# Nanobody substitutions against arsenate reductase

The target was arsenate reductase (glutaredoxin) from Bacteroidota.

Target sequence: MVRIYHNPRCRKSRAGLDFLKTKNIDFEIIEYMKKSLPASEIRSILKKSGLKIEDLLRKQEDDYKNLIKGKQLTEDELIDMIVSFPNLLQRPIVISDTQAVIADPPENLNIIL

Starting nanobody, numbered sequentially along the chain: QVQLVESGGGLVQAGGSLRLSCVVSGSTSNVRLMGWYRQAPGKQRELVAAILRSGTFIYVDSVKGRFTISKDNAKKTVYLQMNSLKPEDTADYFCNLIASDDEYLDVWGQGTQVTVSS

This is the structural model for those sequences.
């Protein structure tokens, strides 16, 4: 089952969702700002995408600048920060049974579809 | 389930000190963060200080050097020592606990008021 981690207030997240809708597949929308992610899901995204934890961080966020920037936090600590401050999570993220991508640009979805 | 109860708030003059306590009752595993937030009237709730599972301390710049977060695992209590208090520290202070592995748990206390008079 394909899932998209989506923030409807984000233009890039909406673009990724719109692109996914053109693919005529079943998927579930997860509004992670309302229904936050457990740490195991963040680890699943990293495993399936091959991305580094730093790639999942939105470095322009005040929470990044105020709490993370300039600190030497471990991967596990950065996961804990994303769990605790969901606005840090890069979006949109699309995950299948075997793969995950950041769907910005939306064409990155072609890798897993 | 898990409950958080804050205490130690009150009225204090500028330059004074207070120590807030947050007692954790119930059982939880996989605690990722314990922290203190504050909310002044008409403003959004903001993080003040936190302890990560690793033991790493996080402070916002406005309180760094003045506030100290600590915990006593035996008493299941998290403390916020607030020194050199300023009127802008006036707010409701809330304890928060985030636990997560396969399931997400986000627990808040009821808050304790801190008022700093000029």
């Amino acid at each position: 089952m394909v899932r998209i981690y989506h923030n409807p207030r984000c233009r890039k997240s909406r673009a990724g969702l719109d692109f996914l809708k053109t693919k005529n597949i079943d998927f579930e929308i997860i509004e992670y700002m309302k229904k936050s992610l457990p740490a195991s899901e963040i680890r699943s995204i990293l495993k399936k995408s091959g991305l580094k934890i730093e790639d999942l961080l939105r470095k322009q966020e005040d929470d990044y600048k105020n709490l993370i920037k300039g600190k030497q936090l471990t991967e596990d600590e950065l996961i804990d920060m994303i769990v605790s401050f969901p606005n840090l999570l890069q979006r949109p993220i699309v995950i299948s049974d075997t793969q995950a991508v950041i769907a910005d640009p939306p064409e990155n979805l072609n890798i897993i579809l | 389930q898990v409950q958080l109860v804050e205490s130690g708030g009150g009225l204090v003059q500028a330059g004074g000190s207070l120590r807030l306590s947050c007692v954790v009752s119930g059982s939880t595993s996989n605690v990722r963060l314990m922290g203190w937030y504050r909310q002044a009237p008409g403003k959004q709730r903001e993080l003040v200080a936190a302890i990560l599972r690793s033991g790493t301390f996080i402070y916002v710049d406005s309180v760094k050097g003045r506030f100290t977060i600590s915990k006593d695992n035996a008493k299941k209590t998290v403390y916020l020592q607030m020194n050199s208090l300023k009127p802008e520290d006036t707010a409701d202070y809330f304890c928060n606990l985030i636990a997560s592995d396969d399931e997400y748990l986000d627990v808040w206390g009821q808050g304790t008021q801190v008022t700093v008079s000029s």

All structures and effects on binding described here were computed, not measured.

## 1. S54G

S54G was predicted to bind worse than the starting design, which remained the incumbent, or best design so far. Ser54, in the binder's CDR2 loop, had packed against the target's Glu77 and hydrogen-bonded to it. The variant could not be placed reliably, perhaps because glycine offers no hydroxyl and loosens the loop.

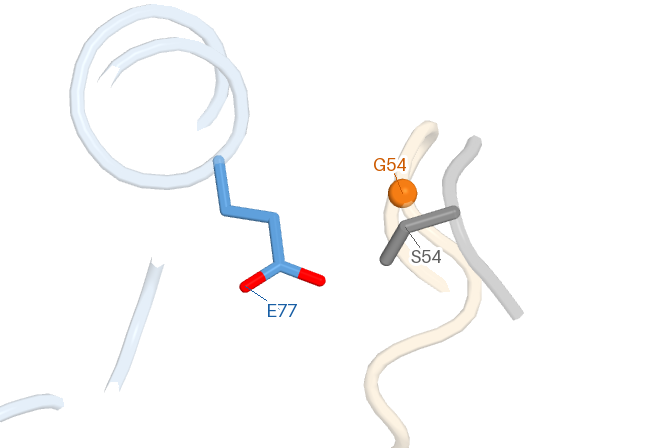
S54G overlaid on the earlier pose, with the old side chain gray, the new residue orange and the target's Glu77 blue. Each close-up shows one of several predicted models, with close polar atoms joined by dashes; the description keeps to bonds found in a majority of the models.

## 2. E103I

The E103I variant showed essentially unchanged predicted binding and was not kept. Glu103 in CDR3 had only grazed the target's Pro38, and isoleucine made no lasting contact. Exchanging a charge for a hydrocarbon apparently mattered little at the edge of the interface.

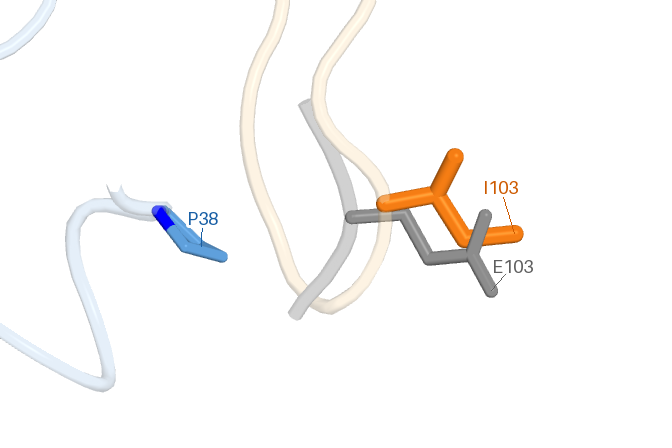
E103I beside the target's Pro38.

## 3. D101T

Following D101T, the binder was expected to bind less tightly, and the incumbent stayed. Asp101 in CDR3 had formed a salt bridge with the target's Arg43 and backbone hydrogen bonds with its Ser40. Threonine cannot supply the negative charge, which may explain why no dependable pose emerged.

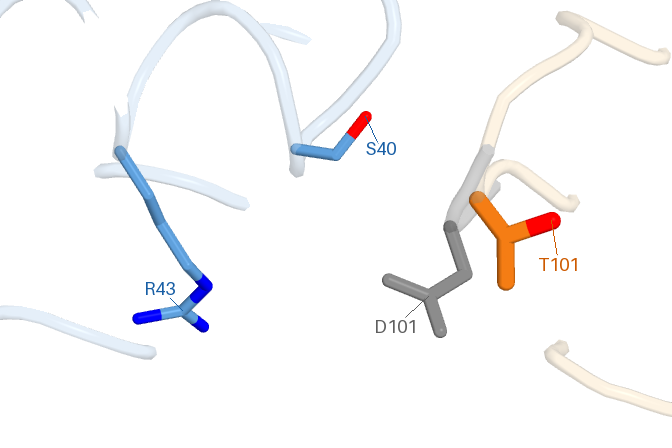
D101T with the target's Ser40 and Arg43.

## 4. L33Q + S54Y

L33Q + S54Y was judged a probably worse binder and set aside. Leu33 in CDR1 had rested on the target's Ser84 and Phe85, a patch that polar glutamine may suit poorly. Tyrosine is also far bulkier than the serine that had bonded to the target's Glu77. The pose became uncertain, and either substitution could have been responsible.

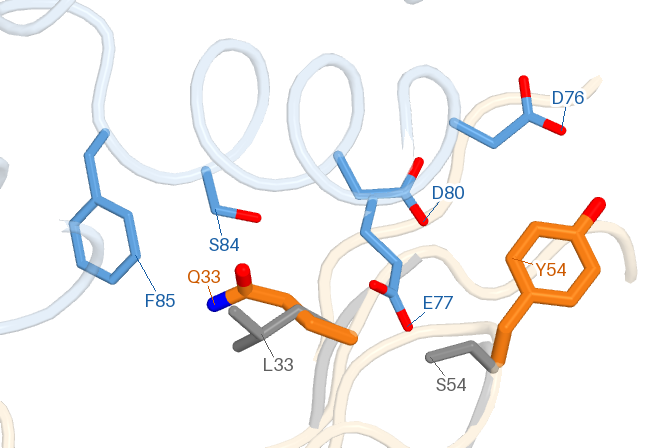
L33Q + S54Y overlaid on the earlier pose, near the target's Glu77, Ser84 and Phe85.

## 5. R53Y + Y104W

The R53Y + Y104W variant showed greatly reduced predicted binding, lacked a credible pose and was dropped. Arg53 in CDR2 had sat near the target's like-charged Arg43, while Tyr104 in CDR3 had packed against its Ser36 and Val83. Any relief of repulsion was apparently outweighed. Tryptophan may have been too large, but neither substitution was tested alone.

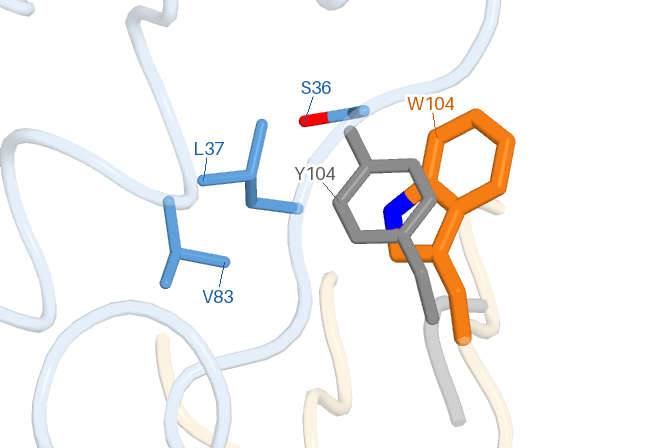
Y104W overlaid on the earlier pose, with the target's Ser36, Leu37 and Val83.

## 6. I58T + L105E

With I58T + L105E, the binder was predicted to bind far less tightly, so the incumbent stood. Ile58 in CDR2 had leaned on the target's Leu67 and Lys71, and threonine offers less nonpolar surface for such packing. Leu105 had no persistent target contact, though a charge there might disturb CDR3 itself. Without a reliable pose, the cause remained open.

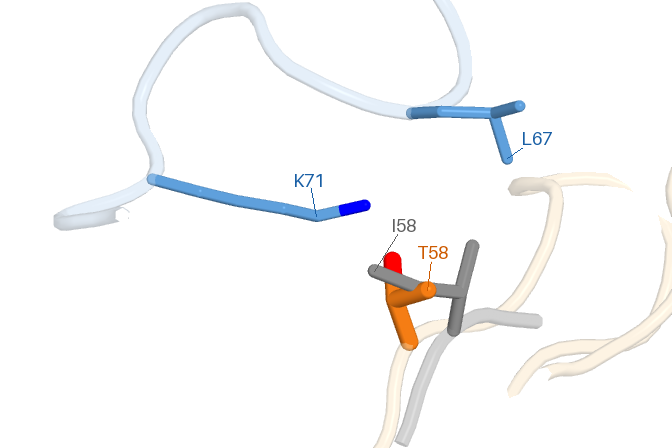
I58T with the target's Leu67 and Lys71.

## 7. I98L

I98L was rated a probably much worse binder and discarded. Ile98 in CDR3 had packed against the target's Ser84, and the leucine variant found no convincing placement. The two side chains are equal in size but branch at different carbons, so shape may matter here, either for the contact or for supporting the loop.

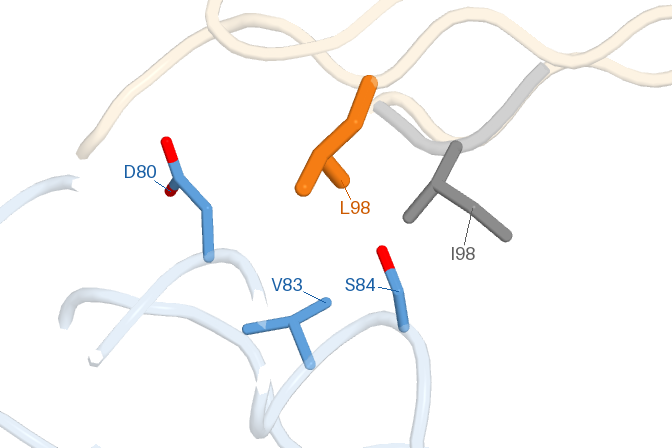
I98L near the target's Asp80, Val83 and Ser84.

## 8. I58T + S100L

The I58T + S100L variant showed far weaker modelled binding and was rejected. Ser100 in CDR3 had hydrogen-bonded to the backbone of the target's Ala39, which a leucine side chain cannot do. Threonine again replaced the isoleucine that had touched the target's Leu67 and Lys71. The pose was unresolved, and neither substitution could be singled out.

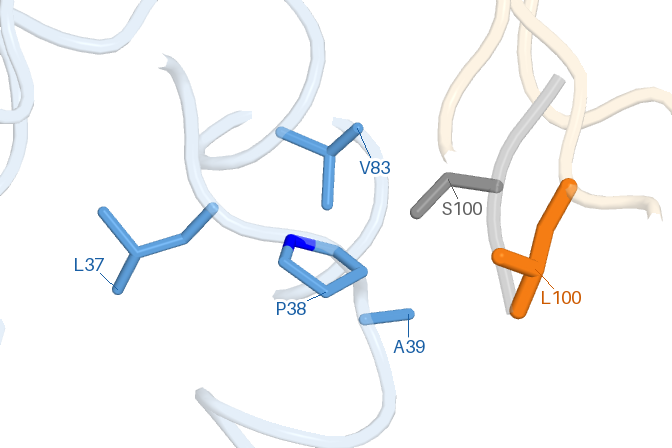
S100L overlaid on the earlier pose, near the target's Pro38, Ala39 and Val83.

## 9. D101E + E103D

Following D101E + E103D, the binder was expected to bind more tightly, and this variant became the incumbent. Glu101 kept the salt bridge to the target's Arg43 and the hydrogen bonds to Ser40, and added a backbone-to-backbone bond with Ala39. Asp103, like its predecessor, only brushed the target's Pro38. The binder's Arg53 also no longer lay close to Arg43.

Glutamate's extra length may have let the loop settle while preserving the charge that threonine had lacked, although the two substitutions were not separated.

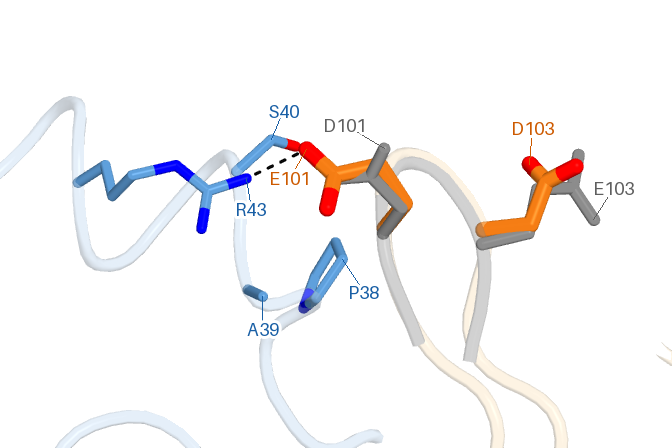
D101E + E103D with the target's Pro38, Ala39, Ser40 and Arg43.

## 10. R32N + R53S

R32N + R53S was predicted to be a much worse binder and was not retained. Arg32 in CDR1 had packed against the target's Asp80 and formed a salt bridge with it, despite lying near Arg43. The binder's Arg53 had made marginal contact with the same aspartate. Removing both positive charges plausibly left Asp80 without a partner, and no trustworthy pose remained.

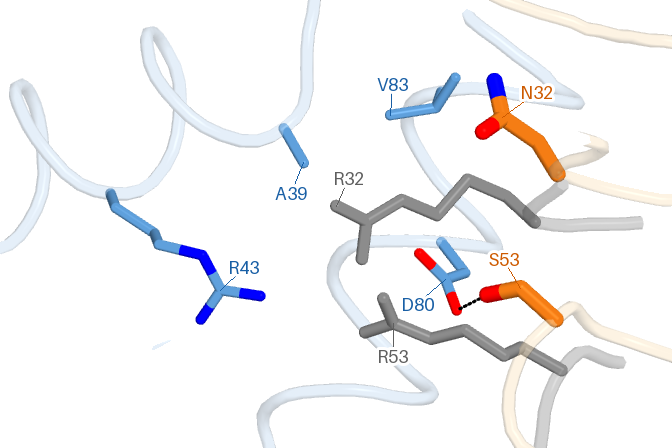
R32N + R53S near the target's Arg43 and Asp80.

## 11. L33R + I58P

The L33R + I58P variant showed sharply reduced predicted binding, leaving the incumbent in place. Arginine put a charge where leucine had met the target's Ser84 and Phe85. Proline replaced the isoleucine lying against the target's Leu67 and Lys71, and removed a backbone hydrogen-bond donor. Either could account for the uncertain placement.

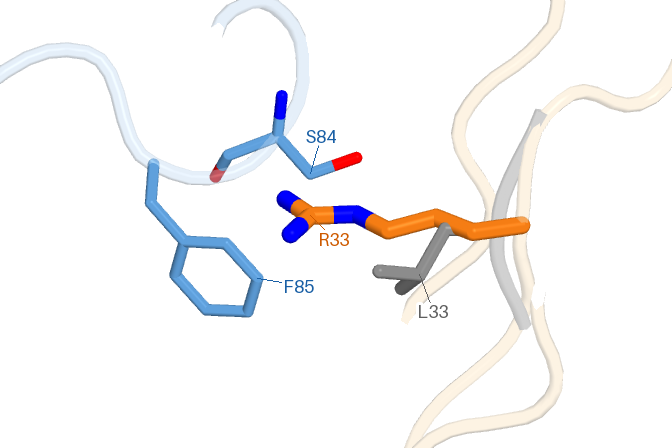
L33R overlaid on the earlier pose, with the target's Ser84 and Phe85.

## 12. Y104P

After Y104P, the binder was expected to bind far less tightly, and the substitution was dropped. Tyrosine's ring had covered the target's Ser36 and Val83. Proline lacks that reach and constrains the backbone, and both effects may have contributed to the loss of a well-defined pose.

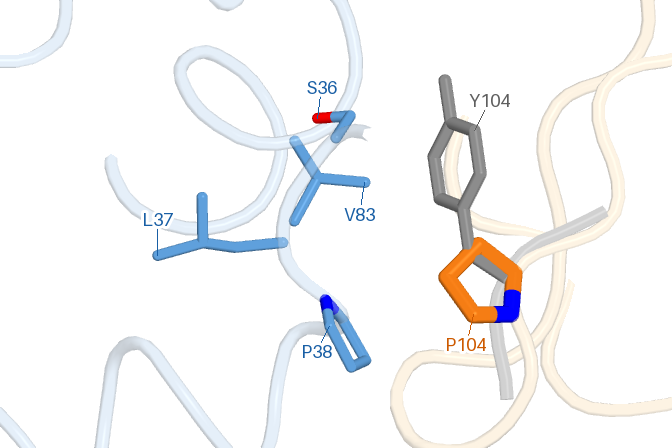
Y104P overlaid on the earlier pose, near the target's Ser36, Pro38 and Val83.

## 13. R32D + L33R

R32D + L33R was judged a probably far worse binder and set aside. Aspartate replaced the salt-bridge partner of the target's Asp80 with a like charge, while arginine displaced the leucine on its Ser84 and Phe85. Moving the positive charge along by one residue apparently did not compensate, and the complex could not be modelled with confidence.

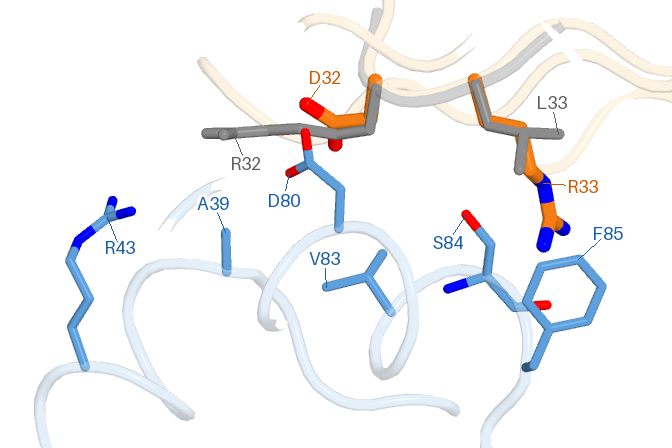
R32D + L33R overlaid on the earlier pose, near the target's Asp80, Ser84 and Phe85.

## 14. I58L

The I58L variant showed greatly improved predicted binding and became the incumbent, carrying D101E + E103D with it. Whereas Ile58 had packed against the target's Leu67 and Lys71, Leu58 packed against Met81. The binder's Arg53 also gained a salt bridge to the target's Asp80. Leucine's different branching may have seated CDR2 better, pairing a nonpolar contact with a new electrostatic one.

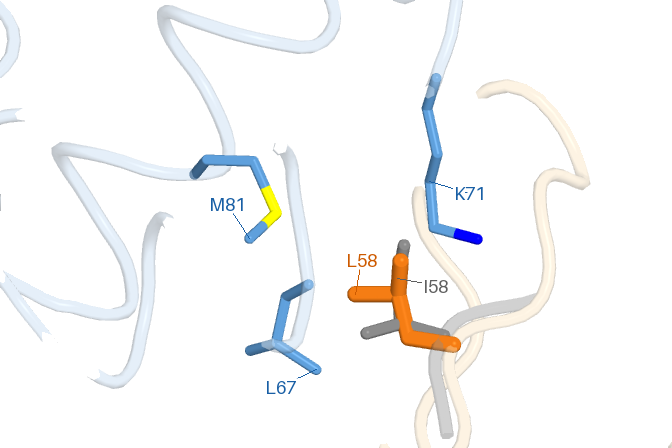
I58L with the target's Leu67, Lys71 and Met81.

## 15. D102A + Y104E

Following D102A + Y104E, the binder was predicted to bind much less tightly, so the incumbent stayed. Asp102 in CDR3 had hydrogen-bonded to the target's Ser40. Tyr104 had packed on the target's Ser36 and Val83, and by now also bonded to the Val83 backbone. Losing the aspartate, trading the ring for a charge, or both could explain the unreliable pose.

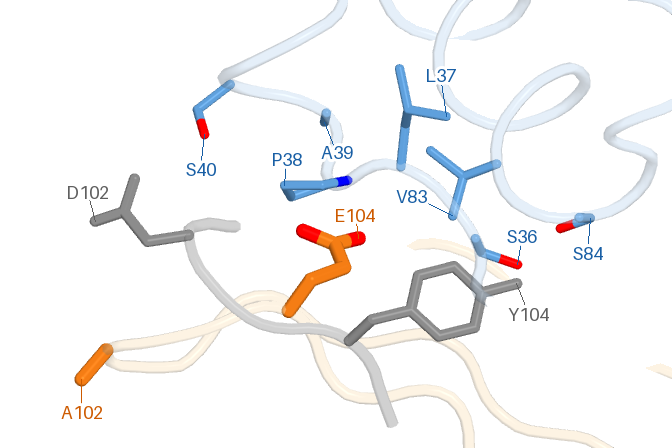
D102A + Y104E near the target's Ser36, Ser40 and Val83.

## 16. Y104F

Y104F was probably a neutral change for predicted binding, and tyrosine was retained. Phenylalanine preserved the packing on the target's Ser36 and Val83 but lost the hydrogen bond to the Val83 backbone. This suggested that the ring mattered more than its hydroxyl.

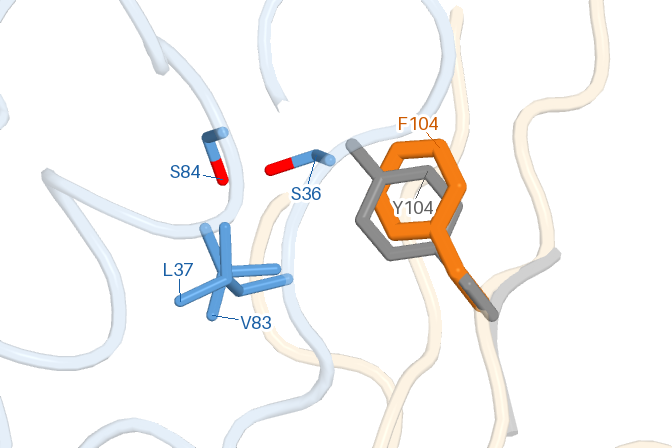
Y104F with the target's Ser36, Leu37, Val83 and Ser84.

## 17. Y104H

The Y104H variant showed about the same predicted binding and did not displace the incumbent. Histidine also packed on the target's Ser36 and Val83 without the backbone hydrogen bond, and the binder's Arg32 and Ser100 gained contact with Val83. A smaller, more polar aromatic ring seemed sufficient, though the added contacts brought no clear benefit.

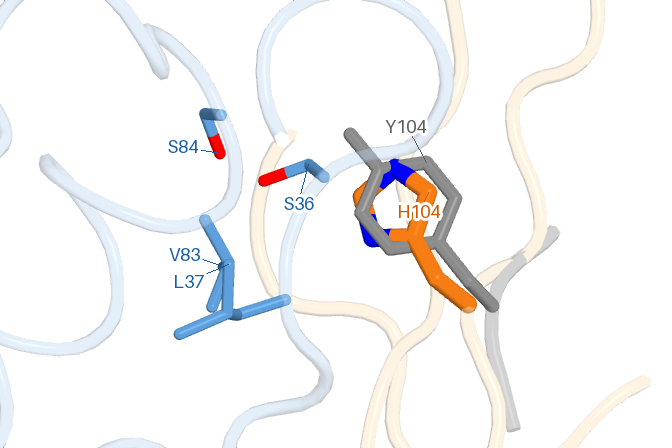
Y104H beside the target's Ser36, Leu37, Val83 and Ser84.

## 18. L33I

With L33I, the binder was expected to bind less tightly, and leucine stayed. Isoleucine packed against the same target residues, Ser84 and Phe85, so the contacts did not explain the decline. Branching nearer the backbone may have made the fit less comfortable.

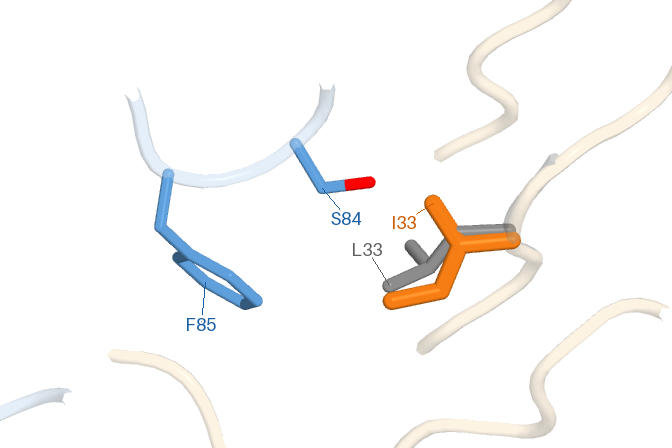
L33I with the target's Ser84 and Phe85.

## 19. L58P

L58P was rated a probably much worse binder and rejected. Leu58 had packed against the target's Met81, whereas the proline variant had no secure placement. Proline probably lacked the reach and distorted the local backbone, consistent with the earlier result for L33R + I58P.

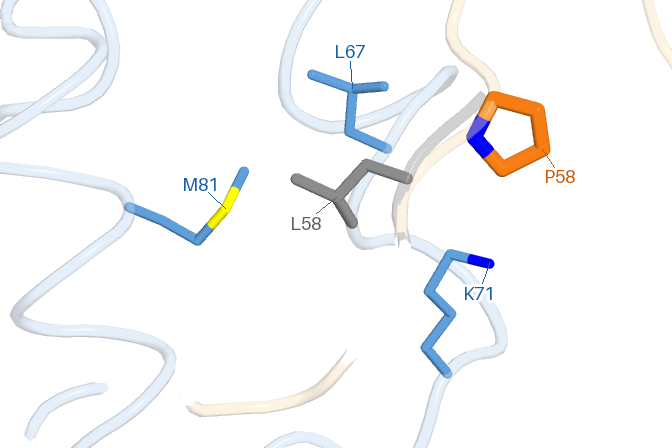
L58P overlaid on the earlier pose, near the target's Leu67, Lys71 and Met81.

## The best design and what the target favors

The best design was I58L + D101E + E103D. It was predicted to bind far better than the start, with a confidently modelled interface.

Final sequence: QVQLVESGGGLVQAGGSLRLSCVVSGSTSNVRLMGWYRQAPGKQRELVAAILRSGTFLYVDSVKGRFTISKDNAKKTVYLQMNSLKPEDTADYFCNLIASEDDYLDVWGQGTQVTVSS

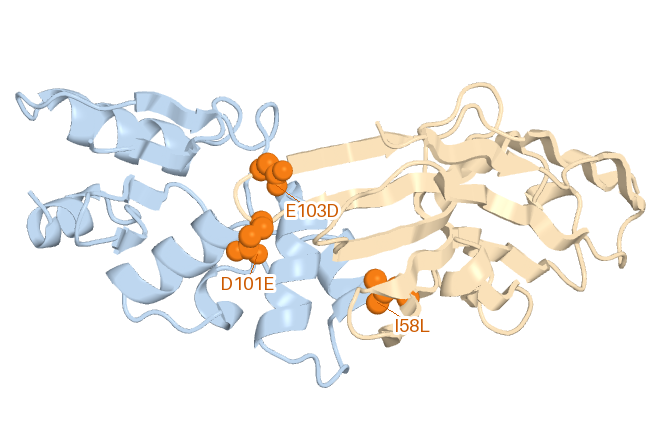
The final complex, with the target pale blue, the binder pale orange and the substituted side chains as orange spheres.

The predictions favored complementary charges: an acidic residue at binder position 101 for the target's Arg43, and arginines at 32 and 53 for its Asp80, although the arginines were only replaced in double substitutions. Small polar side chains supplied hydrogen bonds, from the binder's Ser54 and Thr56 to the target's Glu77, and from Ser100 and Asp102 to Ala39 and Ser40, respectively.

Nonpolar positions appeared to need particular shapes. The predictions preferred leucine at 58 against the target's Met81, leucine at 33 against Ser84 and Phe85, and isoleucine at 98 against Ser84. The binder's Leu47 and Leu52 added packing but, like Thr56, were never varied. Position 104 accepted tyrosine, phenylalanine or histidine over the target's Ser36 and Val83, while 103 seemed permissive.

The predictions argued against proline at 58 or 104, glycine at 54, threonine at 101 and, less directly, polar or charged residues at 33. They also cautioned against treating leucine and isoleucine as interchangeable, since that swap changed predicted binding at every position where it was tried.